# A helical minibinder at the surface of TIM50

## The starting interface

Our starting design was a minibinder of 63 residues, two helices joined by a loop. It lay against the FCP1 homology domain of TIM50, a subunit of the mitochondrial inner membrane import translocase, from Yarrowia lipolytica. Every structure and every verdict on binding here came from prediction, and none from measurement.

The target: PYQRPLTLVIALDDLLVHQEWSREHGWRVAKRPGVDYFLGYLGQYYEIVLFSSQYMANCEKLIMKLDPYHAWFSHVLTREHTTYEDGKLVKDLSLMNRDMGKIIIIDPDTGCTMKQPENSIPIEPWKGTPGDKELVKLIPFLEWL

The starting binder: SDEEKEIRRKIVEILRKLIRLLFMIMNIFARKHSRESKEYKEFKEKIWEILEIPLKLIKKYRN

Structure prediction before any mutation:
């Protein structure tokens, strides 16, 4: 009587935010243009799972700043949930206990999505450039997938 | 009619699979080329141009 939701697995680094360290300023974090709209709009259609290659201890405060009311990310996966293959950390979707036909992953690091290339949507990594429109460009496609 | 709706649904499913295939091709190309290369930039631009076609068709046949 009801359908399971589609699952959207998204990276943190260079997808939603860009982080840089400098001796002069310490850590600085910027949000990619459109990230709040992207998450808020698509959360109506998708179970959104954040999957970061960082350890939880290193990214938990940033995640809380992004989603302070726990409204967007249904689950948060981190480095502890990756596998190590061919010298690379891999985000293996088969381990998520979900229907593979209903998972989409977006990660600018193509090496970490190599196990299920058919589930991957391409995006340019964001390095802090203002006016970036790559997240917004994907919305029409994600509405219809 | 119910038959027309079923045909439209099947067409939309095929178009979704086409979009996924094009994304997979783009990801394969991105793994093999520098993102700064002229070849990558031209390929990406062409694939995004092609992607507009099935997206338009999905919007047309939806319901």
């Amino acid at each position: 009587p009801y359908q399971r939701p589609l699952t959207l697995v998204i990276a943190l680094d260079d997808l939603l935010v860009h982080q840089e360290w400098s001796r002069e300023h310490g850590w600085r974090v910027a949000k990619r243009p459109g990230v709040d709209y992207f998450l808020g709009y698509l959360g109506q259609y998708y179970e959104i799972v954040l999957f970061s290659s960082q350890y939880m201890a290193n990214c938990e405060k940033l995640i809380m700043k992004l989603d302070p009311y726990h409204a967007w990310f249904s689950h948060v996966l981190t480095r502890e949930h990756t596998t190590y293959e061919d010298g690379k950390l891999v985000k293996d979707l088969s381990l998520m206990n979900r229907d593979m036909g209903k998972i989409i992953i977006i990660d600018p690091d193509t090496g970490c999505t190599m196990k299920q290339p058919e589930n991957s949507i391409p995006i340019e990594p964001w390095k802090g450039t203002p006016g970036d429109k790559e997240l917004v460009k994907l919305i029409p496609f994600l509405e219809w997938l | 009619s119910d038959e027309e709706k079923e045909i439209r649904r099947k067409i939309v499913e095929i178009l979704r699979k086409l979009i996924r295939l094009l994304f997979m091709i783009m990801n394969i190309f991105a793994r093999k080329h520098s993102r700064e290369s002229k070849e990558y930039k031209e390929f990406k631009e062409k694939i995004w141009e092609i992607l507009e076609i099935p997206l338009k068709l999905i919007k047309k046949y939806r319901n």

The binder's first helix ran from target W144 and L145, past F141 and P122, toward T110. Its loop reached target P108, E124 and P125. Its second helix came back along the target helix that carries K137, F141 and W144. Each variant was made from the running best and compared with it.

## The first helix and the loop

We begin with N27T/R35Y. Binder N27 had hydrogen-bonded to target S120 and touched P122, while binder R35 had bonded to the target's P108 backbone and formed a salt bridge with E124. The pair scored above the start and became the running best. T27 kept a bond to S120. Y35 gave up the salt bridge, but lay along target I123, E124 and P125 and bonded to the backbones of P108 and I123. Closer packing at either site may have helped, though this variant could not separate them.

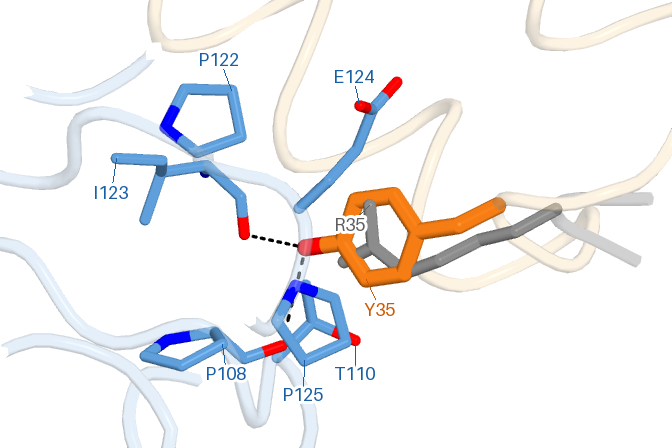
R35Y beside target P108, I123, E124 and P125, with the old side chain in gray, the new one in orange and target residues in blue. Each close-up shows one of several predicted models, with close polar atoms joined by dashes; the description keeps to bonds found in a majority of the models.

Over on the second helix, K59F replaced a lysine that rested against target W144. The prediction hardly moved, and the running best stayed. Phenylalanine met the same tryptophan, apparently offering little beyond the lysine's hydrocarbon stem.

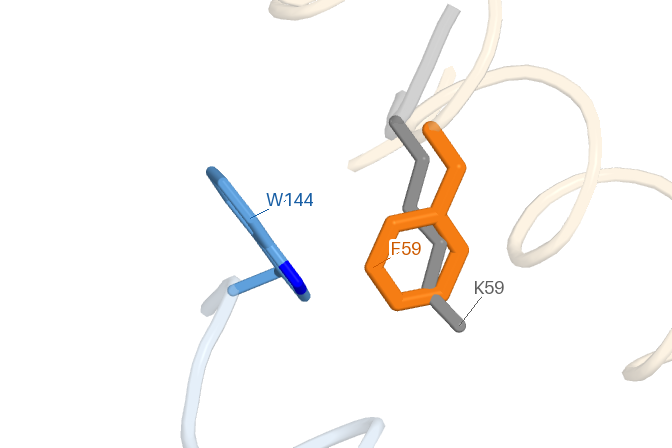
K59F next to target W144.

T27M changed the threonine that bonded to target S120 and touched P122. This variant scored level with the running best and was not kept. Methionine lost the hydrogen bond but reached target T110, so added packing may have offset the loss.

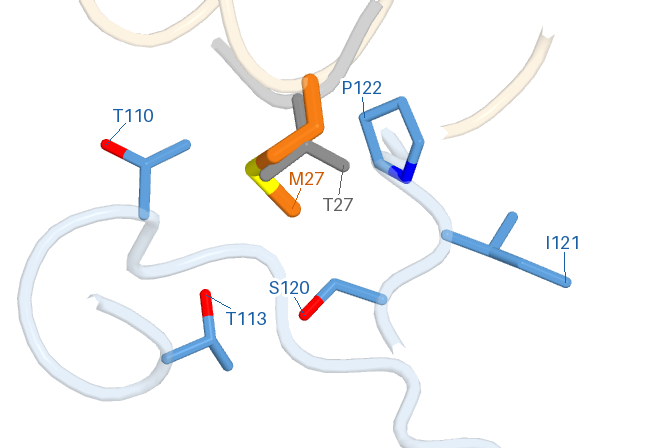
T27M among target T110, S120 and P122.

Binder F23 sat among target I121, P122, L138 and F141, and F23Q put an amide in place of its ring. The calculation strongly disfavored it and could no longer place the binder reliably. Those target residues form a nonpolar patch, where glutamine would probably fill less space and struggle to find hydrogen-bond partners.

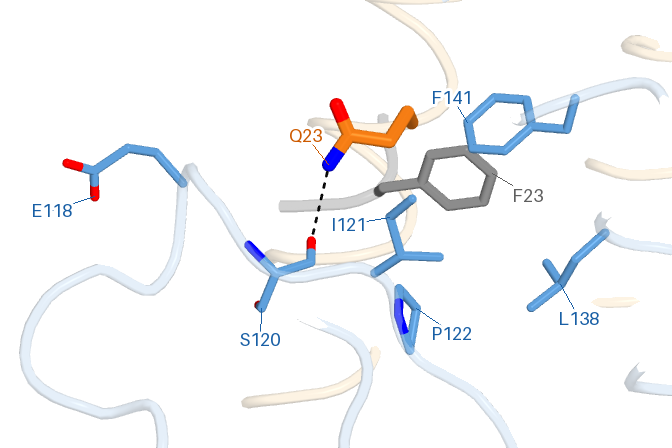
F23Q with target I121, P122, L138 and F141.

R20N/Y35R altered an arginine that bonded to the target's I103 backbone and touched I104, together with the tyrosine lying along target I123 to P125. It came out far behind in the prediction, with no trustworthy pose to inspect. Since the starting design had docked with arginine at 35, suspicion fell on asparagine 20, perhaps too short to reach the target backbone. That mutation was never tested alone, however.

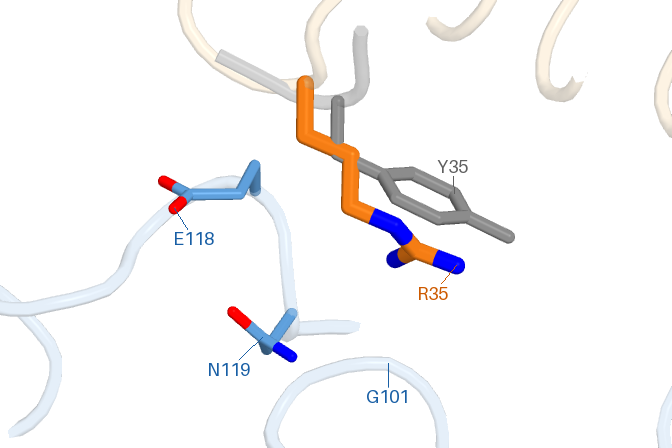
Y35R, with the old binder laid onto the new pose and target G101, E118 and N119 drawn.

## Along both helices

In T27L/L55M, the old threonine had contacted target S120 and P122, and the old leucine target P140, F141 and W144. The calculation had no clear preference, so the running best stood. L27 traded the S120 bond for contact with target T110 and P117, and M55 kept the leucine's partners. Both sites seemed able to accommodate these nonpolar side chains.

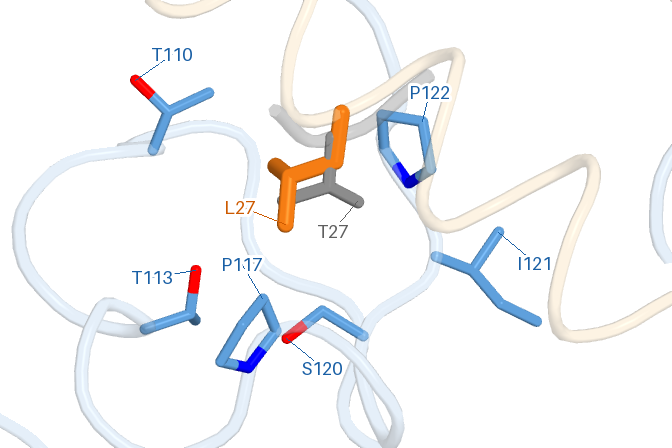
T27L near target T110, P117, S120 and P122.

Now consider K44Y/R62Y. Binder K44 had formed salt bridges with target E124 and E134, close to the like charge of K137, and binder R62 had leaned on target W144. This variant was favored by the calculation, and both mutations were carried forward. Y44 hydrogen-bonded to E134 and K137, while Y62 lay against W144. Relief of charge repulsion and the meeting of two aromatic rings were both plausible explanations at this stage.

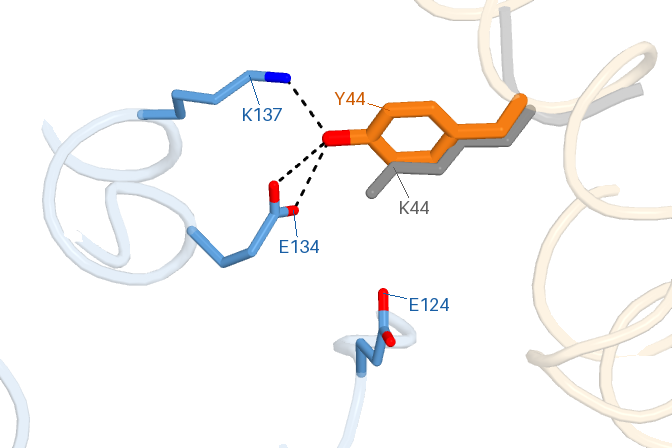
K44Y with target E124, E134 and K137.

I19M/R31K changed an isoleucine touching target F141 and L145, and an arginine that bonded to the target's T110 backbone and touched M114. It scored below the running best. M19 kept the same partners, but K31 lost the backbone bond and sat near the positive charge of target K88. Binder R20 also lost its hold on target I103 and I104. Any of these changes could have contributed.

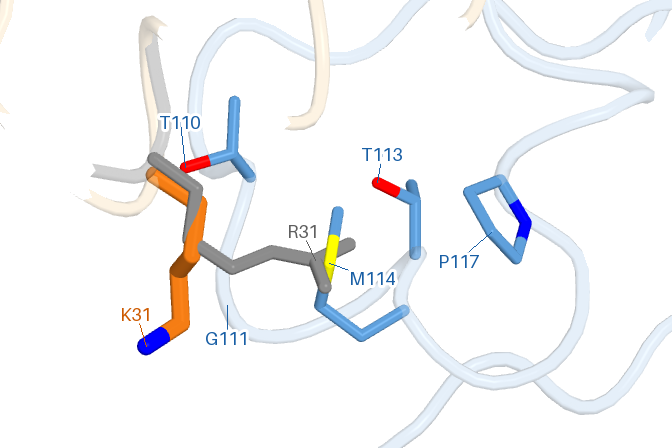
R31K beside target T110, G111 and M114.

With W48Y/L51F we return to the second helix, where the tryptophan had covered target K137, L138 and F141, and the leucine had also met F141. The result was about a tie, and neither mutation was adopted. Y48 no longer reached L138, but both new rings touched F141, which may have preserved enough nonpolar cover.

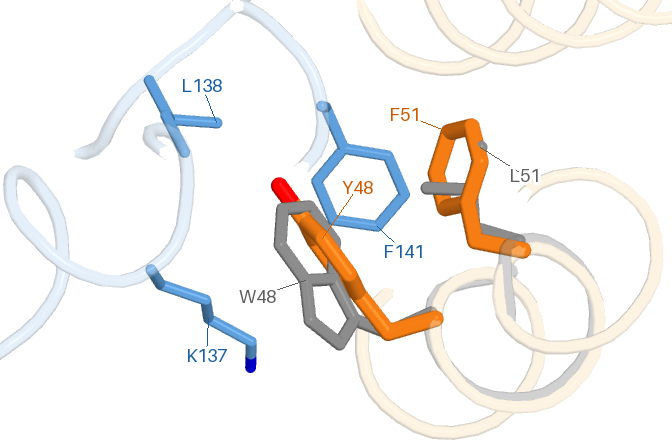
W48Y/L51F against target K137, L138 and F141.

M24E introduced a negative charge where methionine had rested on target P117 and E118. It scored much like the running best, which stayed in place. Glutamate kept both contacts despite the like charge of E118, perhaps because water could reach the two acids and screen them.

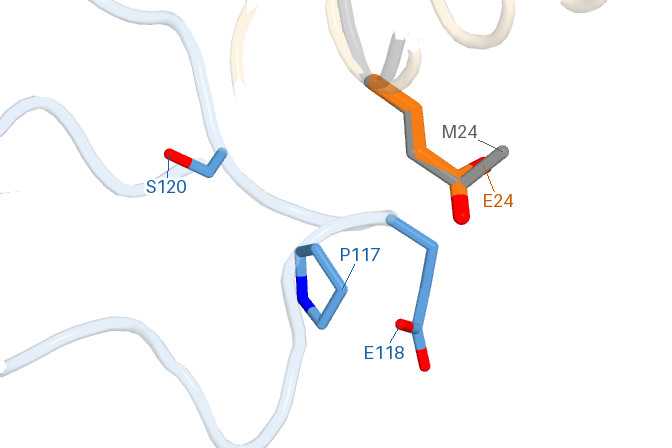
M24E near target P117, E118 and S120.

R16F/M24S changed that methionine again, along with an arginine bonded to the backbones of target W144 and L145. The variant fell far below the running best, and its docking became uncertain. Phenylalanine cannot donate the arginine's hydrogen bonds, and position 24 had already accepted glutamate. R16F was therefore the likelier cause, although the small serine may have cost some packing too.

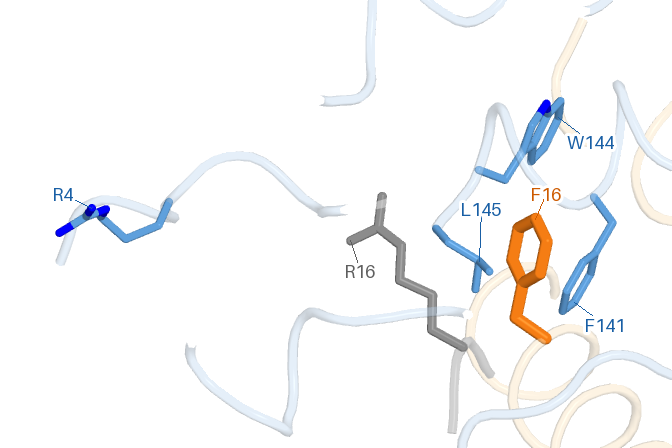
R16F with target R4, F141, W144 and L145.

## The second helix, from target W144 to E124

K59L put leucine in place of the lysine lying against target W144. It was heavily disfavored by the calculation. Leucine still touched W144, so the local contacts did not explain the drop. Binder R20 lost its bonds to the backbones of target G101 and I103, but the link to this mutation was unclear.

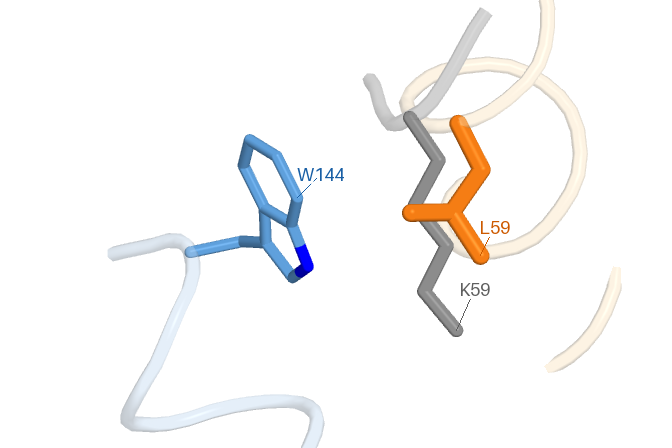
K59L beside target W144.

Y44K reversed an earlier mutation, removing the tyrosine bonded to target E134 and K137. It came out slightly ahead and became the running best. Lysine regained its salt bridges with target E124 and E134, which apparently compensated for having K137 nearby. Notice that this design differed from the first variant only by R62Y. The earlier gain from K44Y/R62Y could thus be traced to the tyrosine at 62.

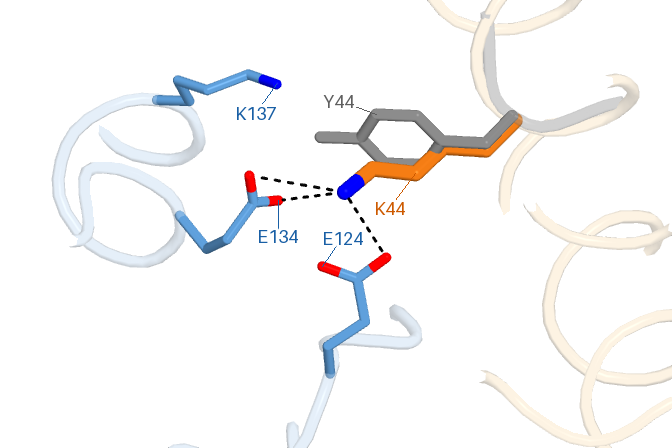
Y44K among target E124, E134 and K137.

## Around target T110 and W144

R31Y/L55W replaced the arginine bonded to the target's T110 backbone and the leucine set against target P140, F141 and W144. The prediction put it behind the running best. Y31 exchanged the T110 bond for one to target K88, while W55 kept the leucine's partners and added a bond to the P140 backbone. Both variants that replaced R31 lost its backbone bond and fell behind, which suggested that the bond mattered. Each carried another mutation, though, and here the bulk of tryptophan might also have hurt.

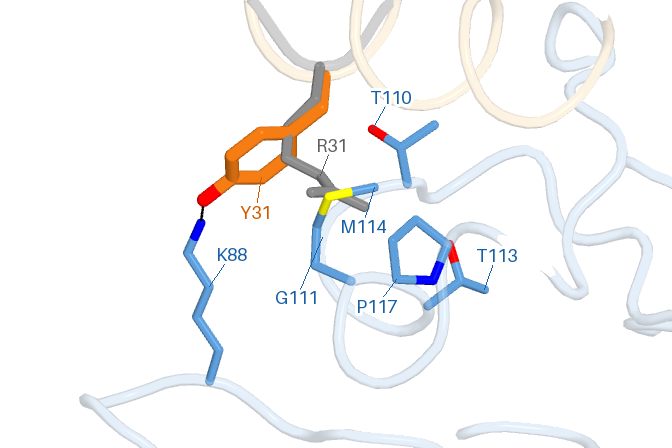
R31Y with target K88, T110, G111 and M114.

In T27Y/A30T, the old threonine had contacted target S120 and P122, and the alanine had only grazed target T110. The variant was neither favored nor disfavored, and was set aside. Y27 spread across the target surface, bonding to T113 and the backbones of T110 and M114, while binder T30 remained at the fringe. Binder F23 lost contact with target P122, so gains in one place may have been paid for in another.

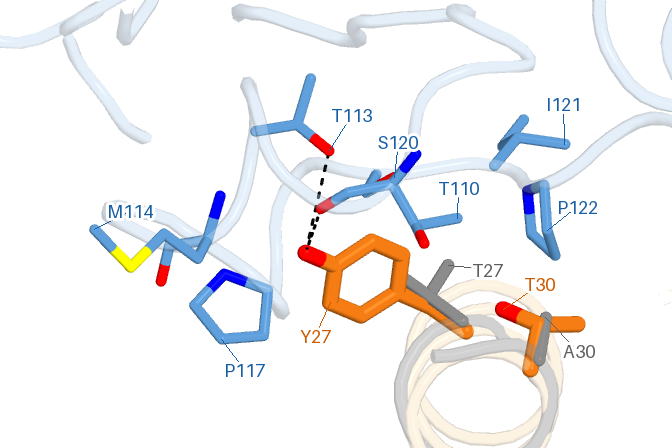
T27Y/A30T near target T110, T113, M114, S120 and P122.

K59L then came up again, replacing the lysine on target W144 in a binder that now had lysine at 44. This time it scored about level, leaving the running best unchanged. Leucine again touched W144, and binder R20 lost its bond to target G101 but kept the one to I103. That difference might explain the milder result, or the earlier drop might have reflected variability in the prediction.

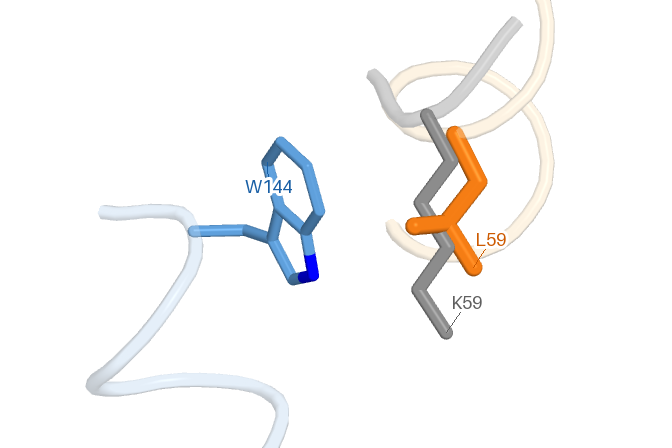
K59L against target W144.

Y35R, on its own, took away the tyrosine that touched target T110 and lay along I123 to P125. The prediction was essentially unchanged, and tyrosine stayed. Arginine bonded to the target's P108 and I123 backbones and restored the E124 salt bridge, apparently an equally good arrangement. Although the background had changed, this pointed toward N27T in the first variant's gain and toward R20N in the fall of R20N/Y35R.

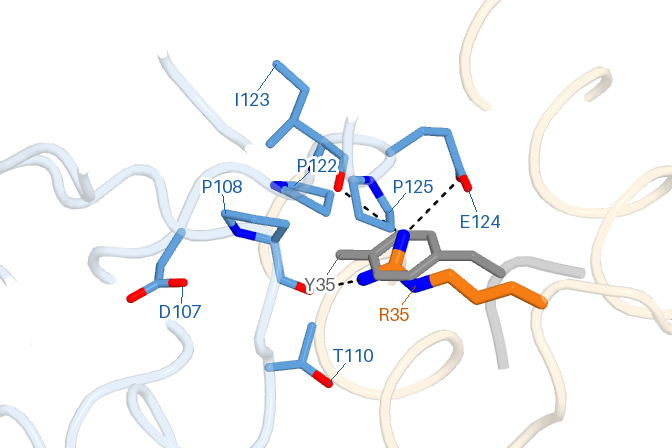
Y35R with target P108, I123, E124 and P125.

## The whole interface

The best design overall came from the Y44K variant. It differed from the start by N27T/R35Y/R62Y, scored far above it, and had a confidently predicted interface.

Its sequence: SDEEKEIRRKIVEILRKLIRLLFMIMTIFARKHSYESKEYKEFKEKIWEILEIPLKLIKKYYN

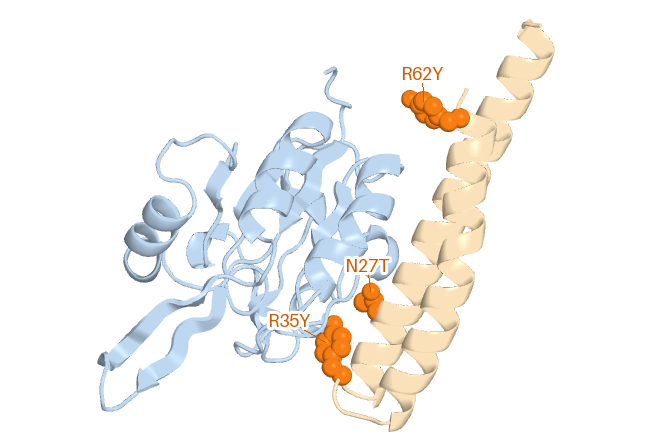
The final complex, with the target in pale blue, the binder in pale orange and the side chains that differ from the start as orange spheres.

So what did this target want? The predictions favored a nonpolar center, with binder F23 against target I121, P122 and F141, and binder I19, W48, L51 and L55 also gathered around F141. The best isolated gain came from tyrosine at binder position 62, against target W144. Around that center they favored arginines at binder positions 16, 20 and 31, all bonding to the target backbone, although each was replaced only in a paired variant.

Other binder positions had more latitude. Threonine appeared preferable to asparagine at 27, and larger side chains there brought more contact without a predicted gain. Position 35 accepted tyrosine or arginine, 24 accepted methionine or glutamate, and lysine had a slight edge at 44, between target E124 and E134. Nothing tried at 59 improved on lysine. Above all, the predictions argued against putting a polar side chain at 23 and against giving up the arginines that reached the target's backbone.